Scientist: The binder covers a mostly helical surface of a bacterial DUF2384 domain-containing protein, where hydrophobic side chains lie among charged ones.

The target is: MATLAPEAADRGAVLTAAVARIADLWQWNNGRLGQVLGLSPATVSRLRHGQARLDPASKSFEAGQFLLRLFRSLDALLGSDDDAARRWLEADNLDLGGKPIDHVGTMRGLMGLCDYVDAWRARV

Our starting minibinder is: MSDREEFRDLLDFVEYLFREAVRKGDEDGLEEAISLISKLSSYADSPEAPEALEEFDRFIEEYLQ

Modelled complex:
């Protein structure tokens, strides 16, 4: 018995699942994820419960793409240790002049973190 | 961000979920990862997607033996 209806990629749904899972793994509340995505905590709650999805044409989707990139870069640097990644984000970092997590609320800050982590990966 | 970069980032994330689920013995996590990889197959328009997905499928089969 075969399904005849091909399914096109749902980029919004896939990225929404990824960022929601990242927020769970890093133990972020809806306020923190909302700061990254530029969305209210109520909207974030709906995203995390599968009741909404990011619109691929939105700035929130773009922020989600870079959040995913940051997760991938930290995962590569820290050896898939989510506790270490959480601690890294919350610890004072002299190179960044403060805590890395304080940079995730702007696109420039999020992209800068991705670049910073990638530079460390290149030294190993 | 390009569609190719997005696809690679998503694939790497799903691989991470799968490896962690295996390490933890988390069967619900395994099903989540397999479900997400099936959705990524709709990126078939990327010239690199078929090979990357086949490589990941072989990786999954090795873990499920």
């Amino acid at each position: 018995m075969a399904t005849l209806a091909p399914e096109a990629a749902d980029r919004g749904a896939v990225l929404t699942a990824a960022v929601a899972r990242i927020a769970d793994l890093w133990q972020w509340n809806n306020g923190r994820l909302g700061q990254v995505l530029g969305l209210s905590p109520a909207t974030v709650s709906r995203l995390r419960h599968g009741q909404a999805r990011l619109d691929p044409a939105s700035k929130s989707f773009e922020a989600g793409q870079f959040l995913l990139r940051l997760f991938r870069s930290l995962d590569a640097l820290l050896g898939s240790d989510d506790d270490a990644a959480r601690r890294w984000l919350e610890a004072d970092n002299l190179d960044l002049g403060g805590k890395p997590i304080d940079h995730v609320g702007t696109m420039r800050g999020l992209m800068g973190l991705c670049d910073y982590v990638d530079a460390w990966r290149a030294r190993v | 961000m390009s569609d190719r970069e997005e696809f690679r980032d998503l694939l790497d994330f799903v691989e991470y979920l799968f490896r962690e689920a295996v390490r933890k013995g988390d069967e619900d996590g395994l099903e989540e990862a397999i479900s997400l990889i099936s959705k990524l197959s709709s990126y078939a328009d990327s010239p690199e997607a078929p090979e990357a997905l086949e490589e990941f499928d072989r990786f999954i089969e090795e873990y499920l033996q």

How do they meet?

Colleague: The binder's first helix lays L10 and F13 against target residues including V14, L15, I22, L68 and F71, while its second helix reaches R11, V14 and R21. All structures and binding outcomes here are computational estimates, and none has been measured. Each step makes swaps in the template, the best binder so far.

Scientist: Evaluate R8Y with L36E: better binder, worse or equivalent?

Colleague: Far worse, as predicted. Binder R8 only grazes target R72, and L36 grazes target A17. The variant has no reliable placement, so I can only infer that a charge fits poorly beside that nonpolar alanine.

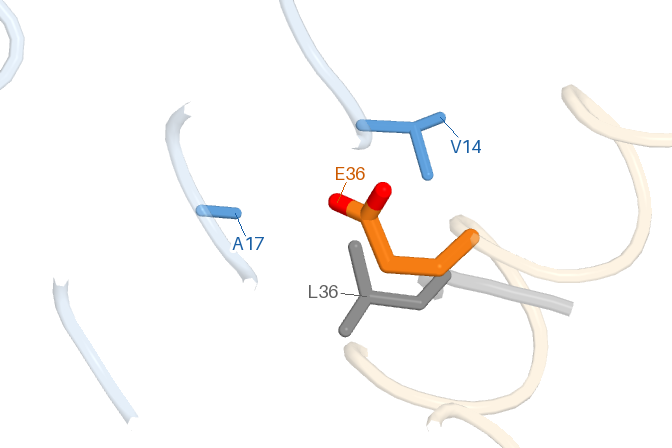
L36E near target V14 and A17, with the old side chain gray, the new one orange and target residues blue. Here and below, any dashes link polar atoms that lie close in one sampled model; the text counts only contacts that most of the models share.

Scientist: Is D9G with L17I and L40Y an upgrade?

Colleague: No, a large predicted downgrade, with no dependable pose. Binder D9 forms salt bridges with target R69 and R72, L17 rests against target R21, and L40 skims target V14. Glycine cannot make those bridges and may loosen the helix, but any of the swaps could contribute.

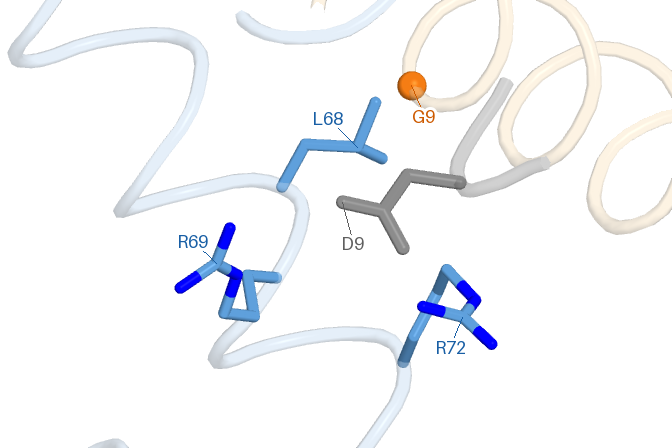
D9G with target L68, R69 and R72.

Scientist: Is binding diminished with M1Y and F13I?

Colleague: Yes, predicted binding falls sharply, and the pose is uncertain. Binder M1 lies against target Q65, F66 and R69, while F13 spans target A18, R21, I22, L68 and F71. Isoleucine may be too small for that space, though M1Y could share the blame.

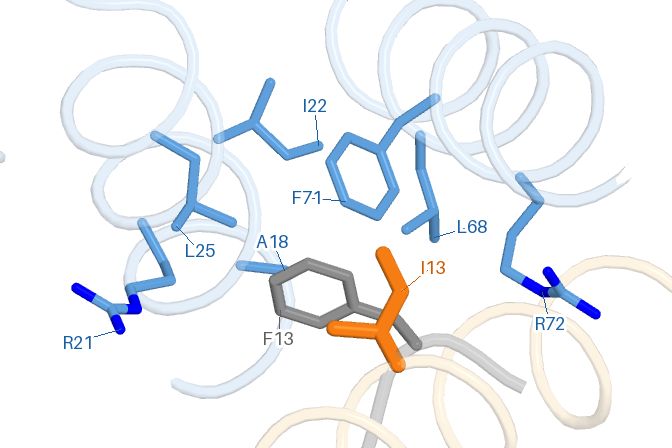
F13I among target A18, R21, I22, L68 and F71.

Scientist: How do you rate D9M with Y16K?

Colleague: A better binder, by prediction. M9 gives up the salt bridges but still lies along target L68, R69 and R72. Binder Y16 touches target L25 and hydrogen-bonds to D82; K16 loses L25 but bridges both D75 and D82 and hydrogen-bonds to S80. A positive charge plausibly suits that acidic corner. Both swaps enter the template.

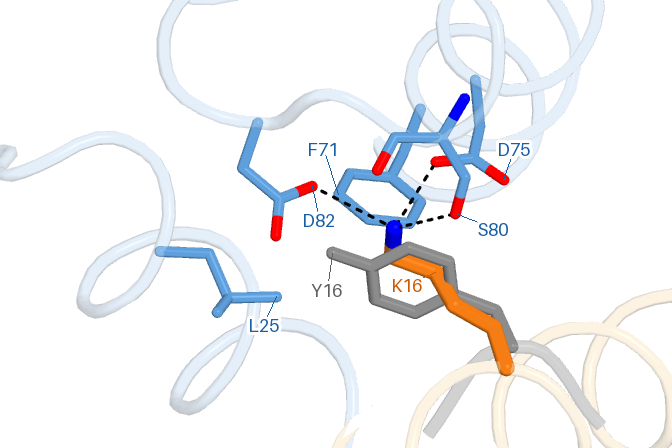
Y16K with target L25, F71, D75, S80 and D82.

Scientist: Would R8A, L10P and E32V be an upgrade?

Colleague: No, a steep computed downgrade, without a trustworthy pose. Binder R8 is peripheral, but L10 nestles against target V14, L15 and L68, and E32 bridges target R21. Proline lacks the backbone hydrogen a helix needs, which makes it my main suspect.

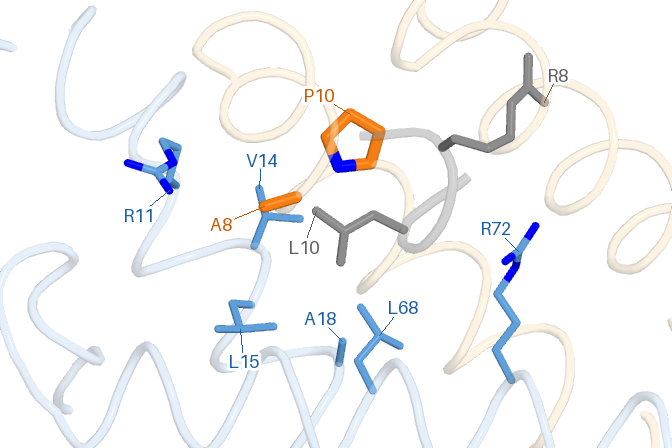
L10P and R8A, laid onto the earlier pose, near target V14, L15, L68 and R72.

Scientist: Do E6R and L40K diminish binding?

Colleague: Yes, greatly, in the prediction, and no clear pose emerges. Binder E6 pairs with target R11 and hydrogen-bonds to Q65, and L40 touches target V14. Arginine could repel R11, while lysine would put a charge against valine.

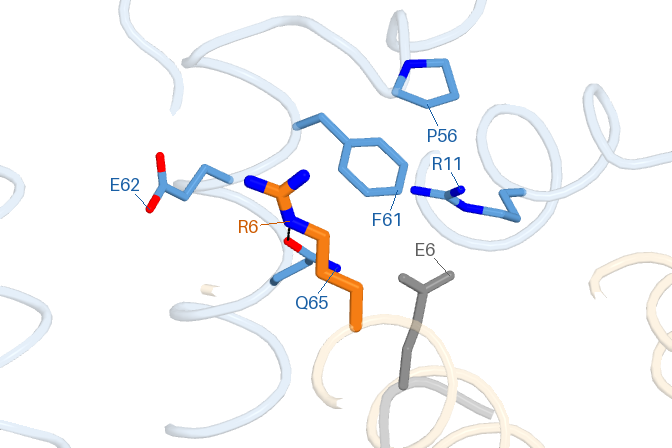
E6R near target R11, F61 and Q65.

Scientist: Evaluate K16Y with K39L.

Colleague: A worse binder, as modelled. L39 touches target V14 just as K39 does. The restored tyrosine hydrogen-bonds to target D82, but the salt bridges to D75 and D82 and the bonds to S80 vanish. That suggests the lysine at 16 matters, without isolating it.

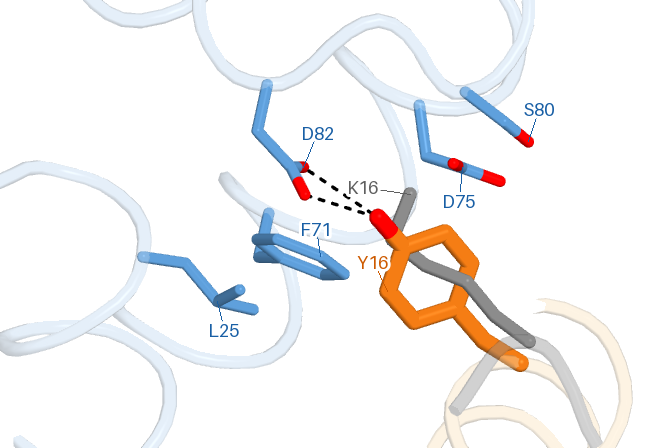
K16Y with target F71, D75, S80 and D82.

Scientist: Is L17Q with L40T an upgrade?

Colleague: No, the predicted downgrade is large, and the binder finds no convincing position. The two leucines lean on target R21 and V14, respectively. Polar replacements may weaken that packing or the binder's own fold.

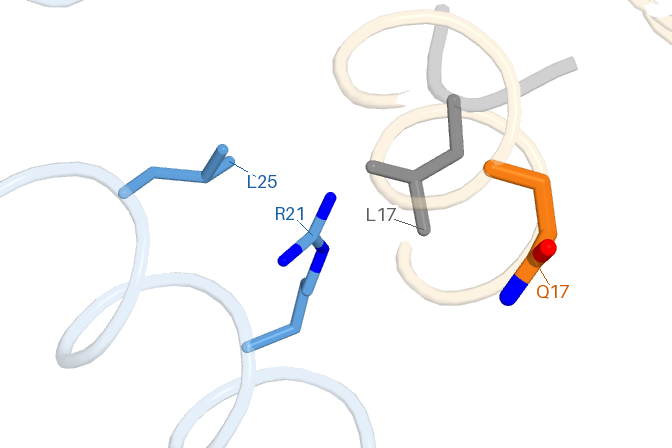
L17Q, laid onto the earlier pose, near target R21 and L25.

Scientist: Is binding diminished by E32Q, S42T and P50R?

Colleague: No, it is predicted to be enhanced. Binder S42 has no lasting contact, whereas T42 touches and hydrogen-bonds to target D10, and neighboring Y43 now reaches target E7 and D10. Q32 loses the bridge to target R21, and position 50 stays clear of the target. The new contacts may explain the gain, though credit is shared. All three join the template.

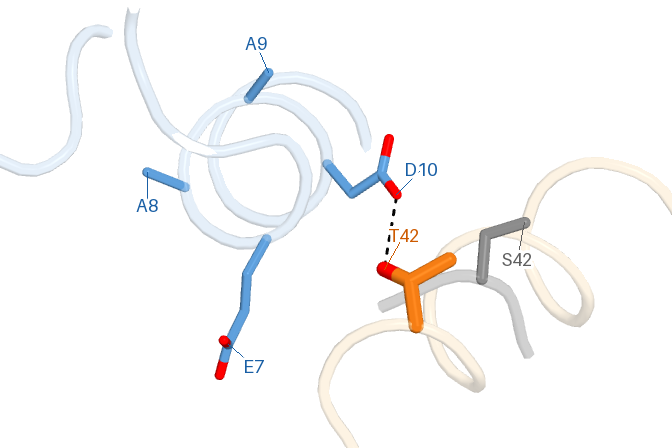
S42T beside target E7, A8, A9 and D10.

Scientist: Better, worse or equivalent with L17Y and Y43H?

Colleague: Much worse, computationally. Y17 keeps the contact with target R21, but H43 retains only target R11, losing E7 and D10. Binder T42 also loses its packing against D10. The smaller ring may cover this patch too thinly, although Y17 could also hurt.

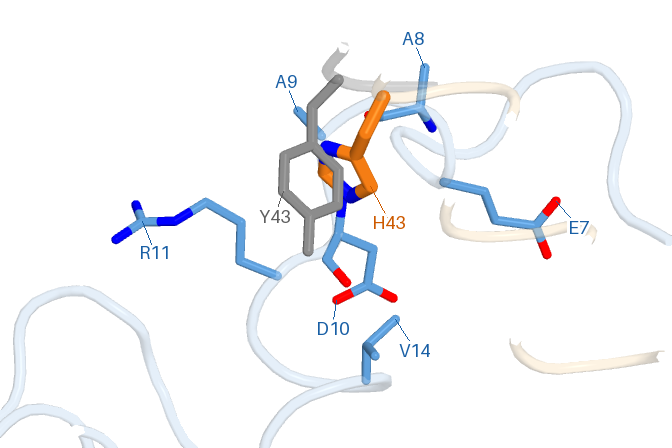
Y43H with target E7, D10 and R11.

Scientist: Does L10V with K16Q upgrade the template?

Colleague: No, it is a major predicted downgrade. The shorter V10 no longer reaches target L15. Neutral Q16 keeps target F71 but loses D75, D82 and S80. Both hydrophobic reach and charge pairing shrink, and either could matter.

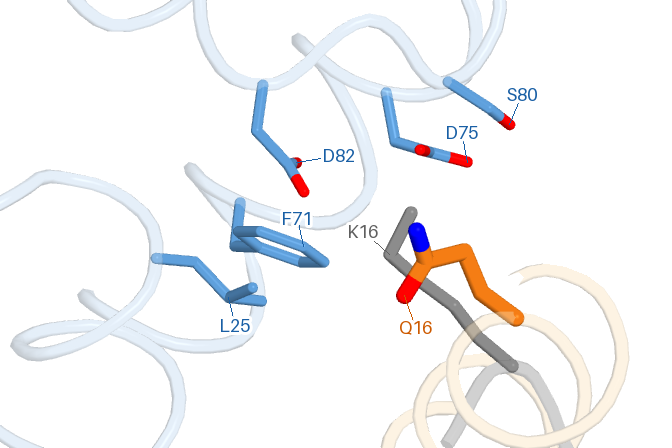
K16Q with target F71, D75, S80 and D82.

Scientist: Do E20M and Y63E diminish binding?

Colleague: No, modelled binding is enhanced. Binder E20 sits near the like-charged target D82, whereas M20 rests against target L25, probably trading repulsion for hydrophobic contact. Position 63 makes no lasting target contact either way, so its share is unclear. The template takes both.

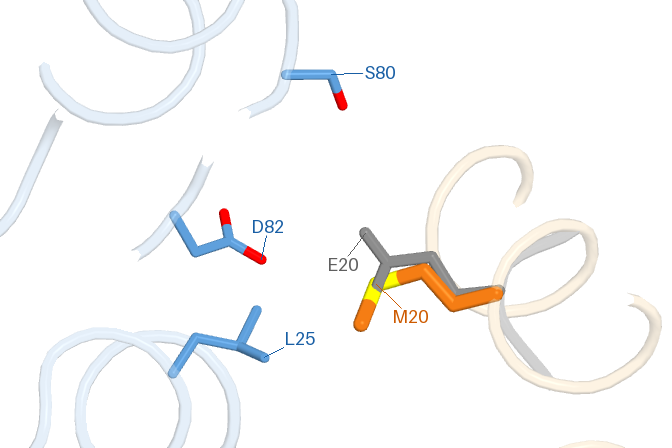
E20M with target L25, S80 and D82.

Scientist: Your evaluation of L36F with T42N?

Colleague: A worse binder, in the prediction. F36 adds target A18 to leucine's contacts with V14 and A17, but N42 loses the hydrogen bond to target D10 and merely brushes A8 and A9. Binder L10 also loses target L15, so the larger ring may shift the fit.

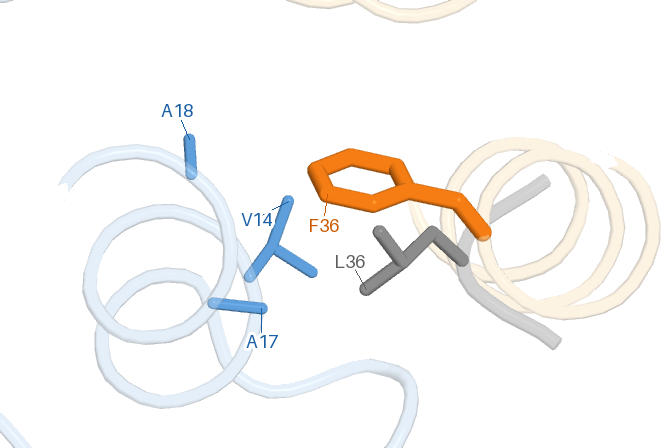
L36F against target V14, A17 and A18.

Scientist: Are M1I, E31I and S46T an upgrade?

Colleague: No, a computed downgrade. I1 exchanges target R69 for F66, and binder E6 loses its packing against target R11. Positions 31 and 46 stay off the interface, so the contacts explain little.

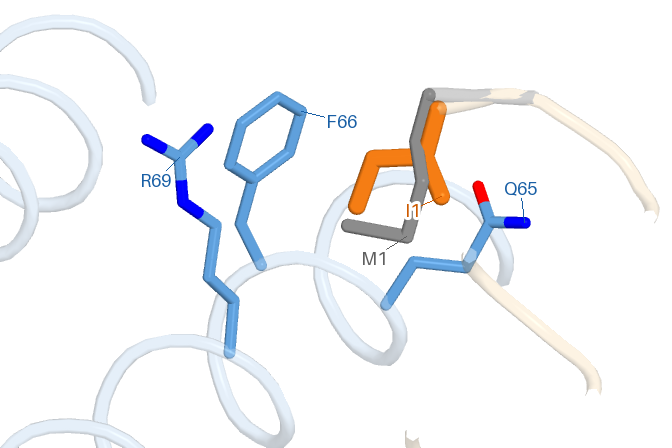
M1I near target Q65, F66 and R69.

Scientist: Is binding diminished if M1I comes with R8D and L36M?

Colleague: Yes, it is expected to weaken. Here I1 keeps target R69 and adds F66, D8 still just grazes R72, and M36 trades V14 for A18. Binder E5 gains a bridge to target R69, but D3 and E6 lose contacts with target R11, which may cost more.

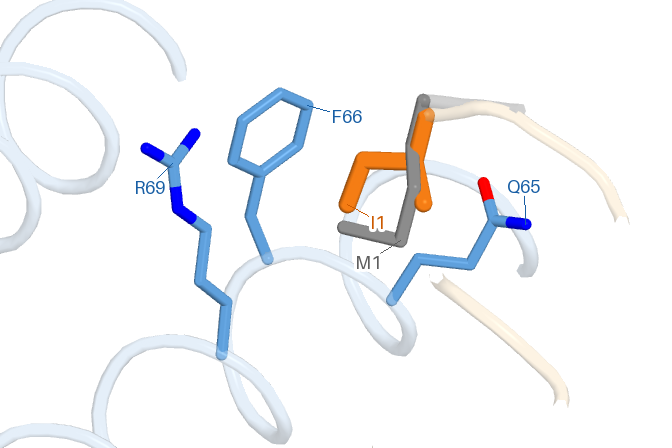
M1I beside target Q65, F66 and R69.

Scientist: Evaluate R8D with M9E.

Colleague: A far worse binder, as predicted. E9 keeps methionine's contacts and adds salt bridges to target R69 and R72, while D8 loses touch with R72. Binder D3 and E6 again lose contacts with target R11. Perhaps the acids crowd an already acidic helix, or methionine better suits target L68.

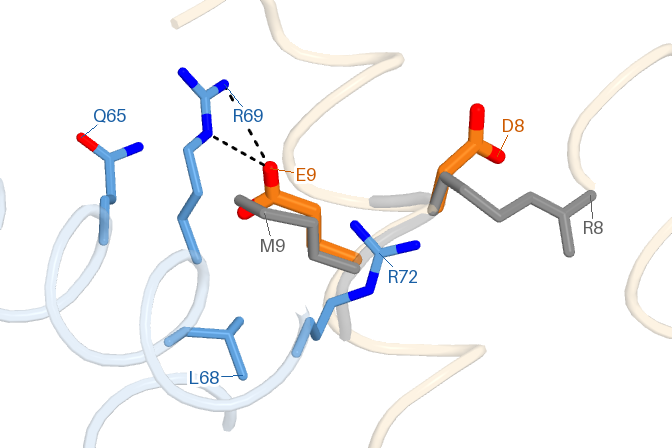
M9E and R8D near target Q65, L68, R69 and R72.

Scientist: Which design comes out best?

Colleague: The template carrying D9M, Y16K, E20M, E32Q, S42T, P50R and Y63E. Its predicted binding is far better than the start's, with a confidently modelled interface.

Its sequence is: MSDREEFRMLLDFVEKLFRMAVRKGDEDGLEQAISLISKLSTYADSPEAREALEEFDRFIEEELQ

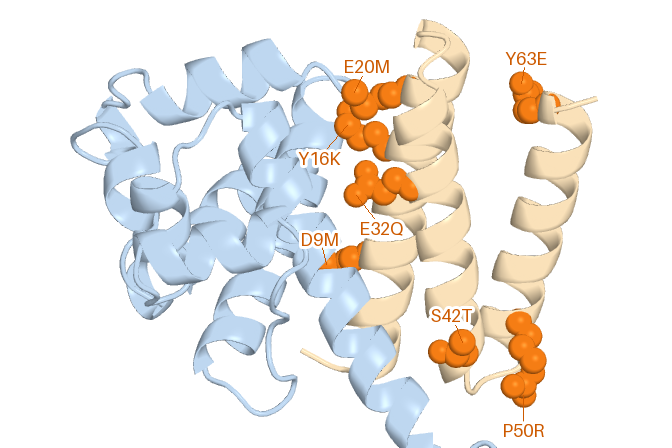
The final complex, with the target pale blue, the binder pale orange and side chains changed from the start as orange spheres.

Scientist: So what does this target want?

Colleague: Swaps came in groups, so each preference is an inference. The predictions favor large hydrophobic side chains at binder positions 10 and 13, against target L15, I22, L68 and F71, supported by leucines at 17, 36 and 40 and methionines at 9 and 20. Around these, they favor lysine at 16 for target D75 and D82, acids at 3 and 6 for target R11, and threonine at 42 and tyrosine at 43 by target D10.

They disfavor proline or glycine in the first helix, smaller side chains at 10, 13 or 43, polar replacements for the leucines, and like charges facing each other. An acid at 9 also appears in the weaker designs, despite its salt bridges.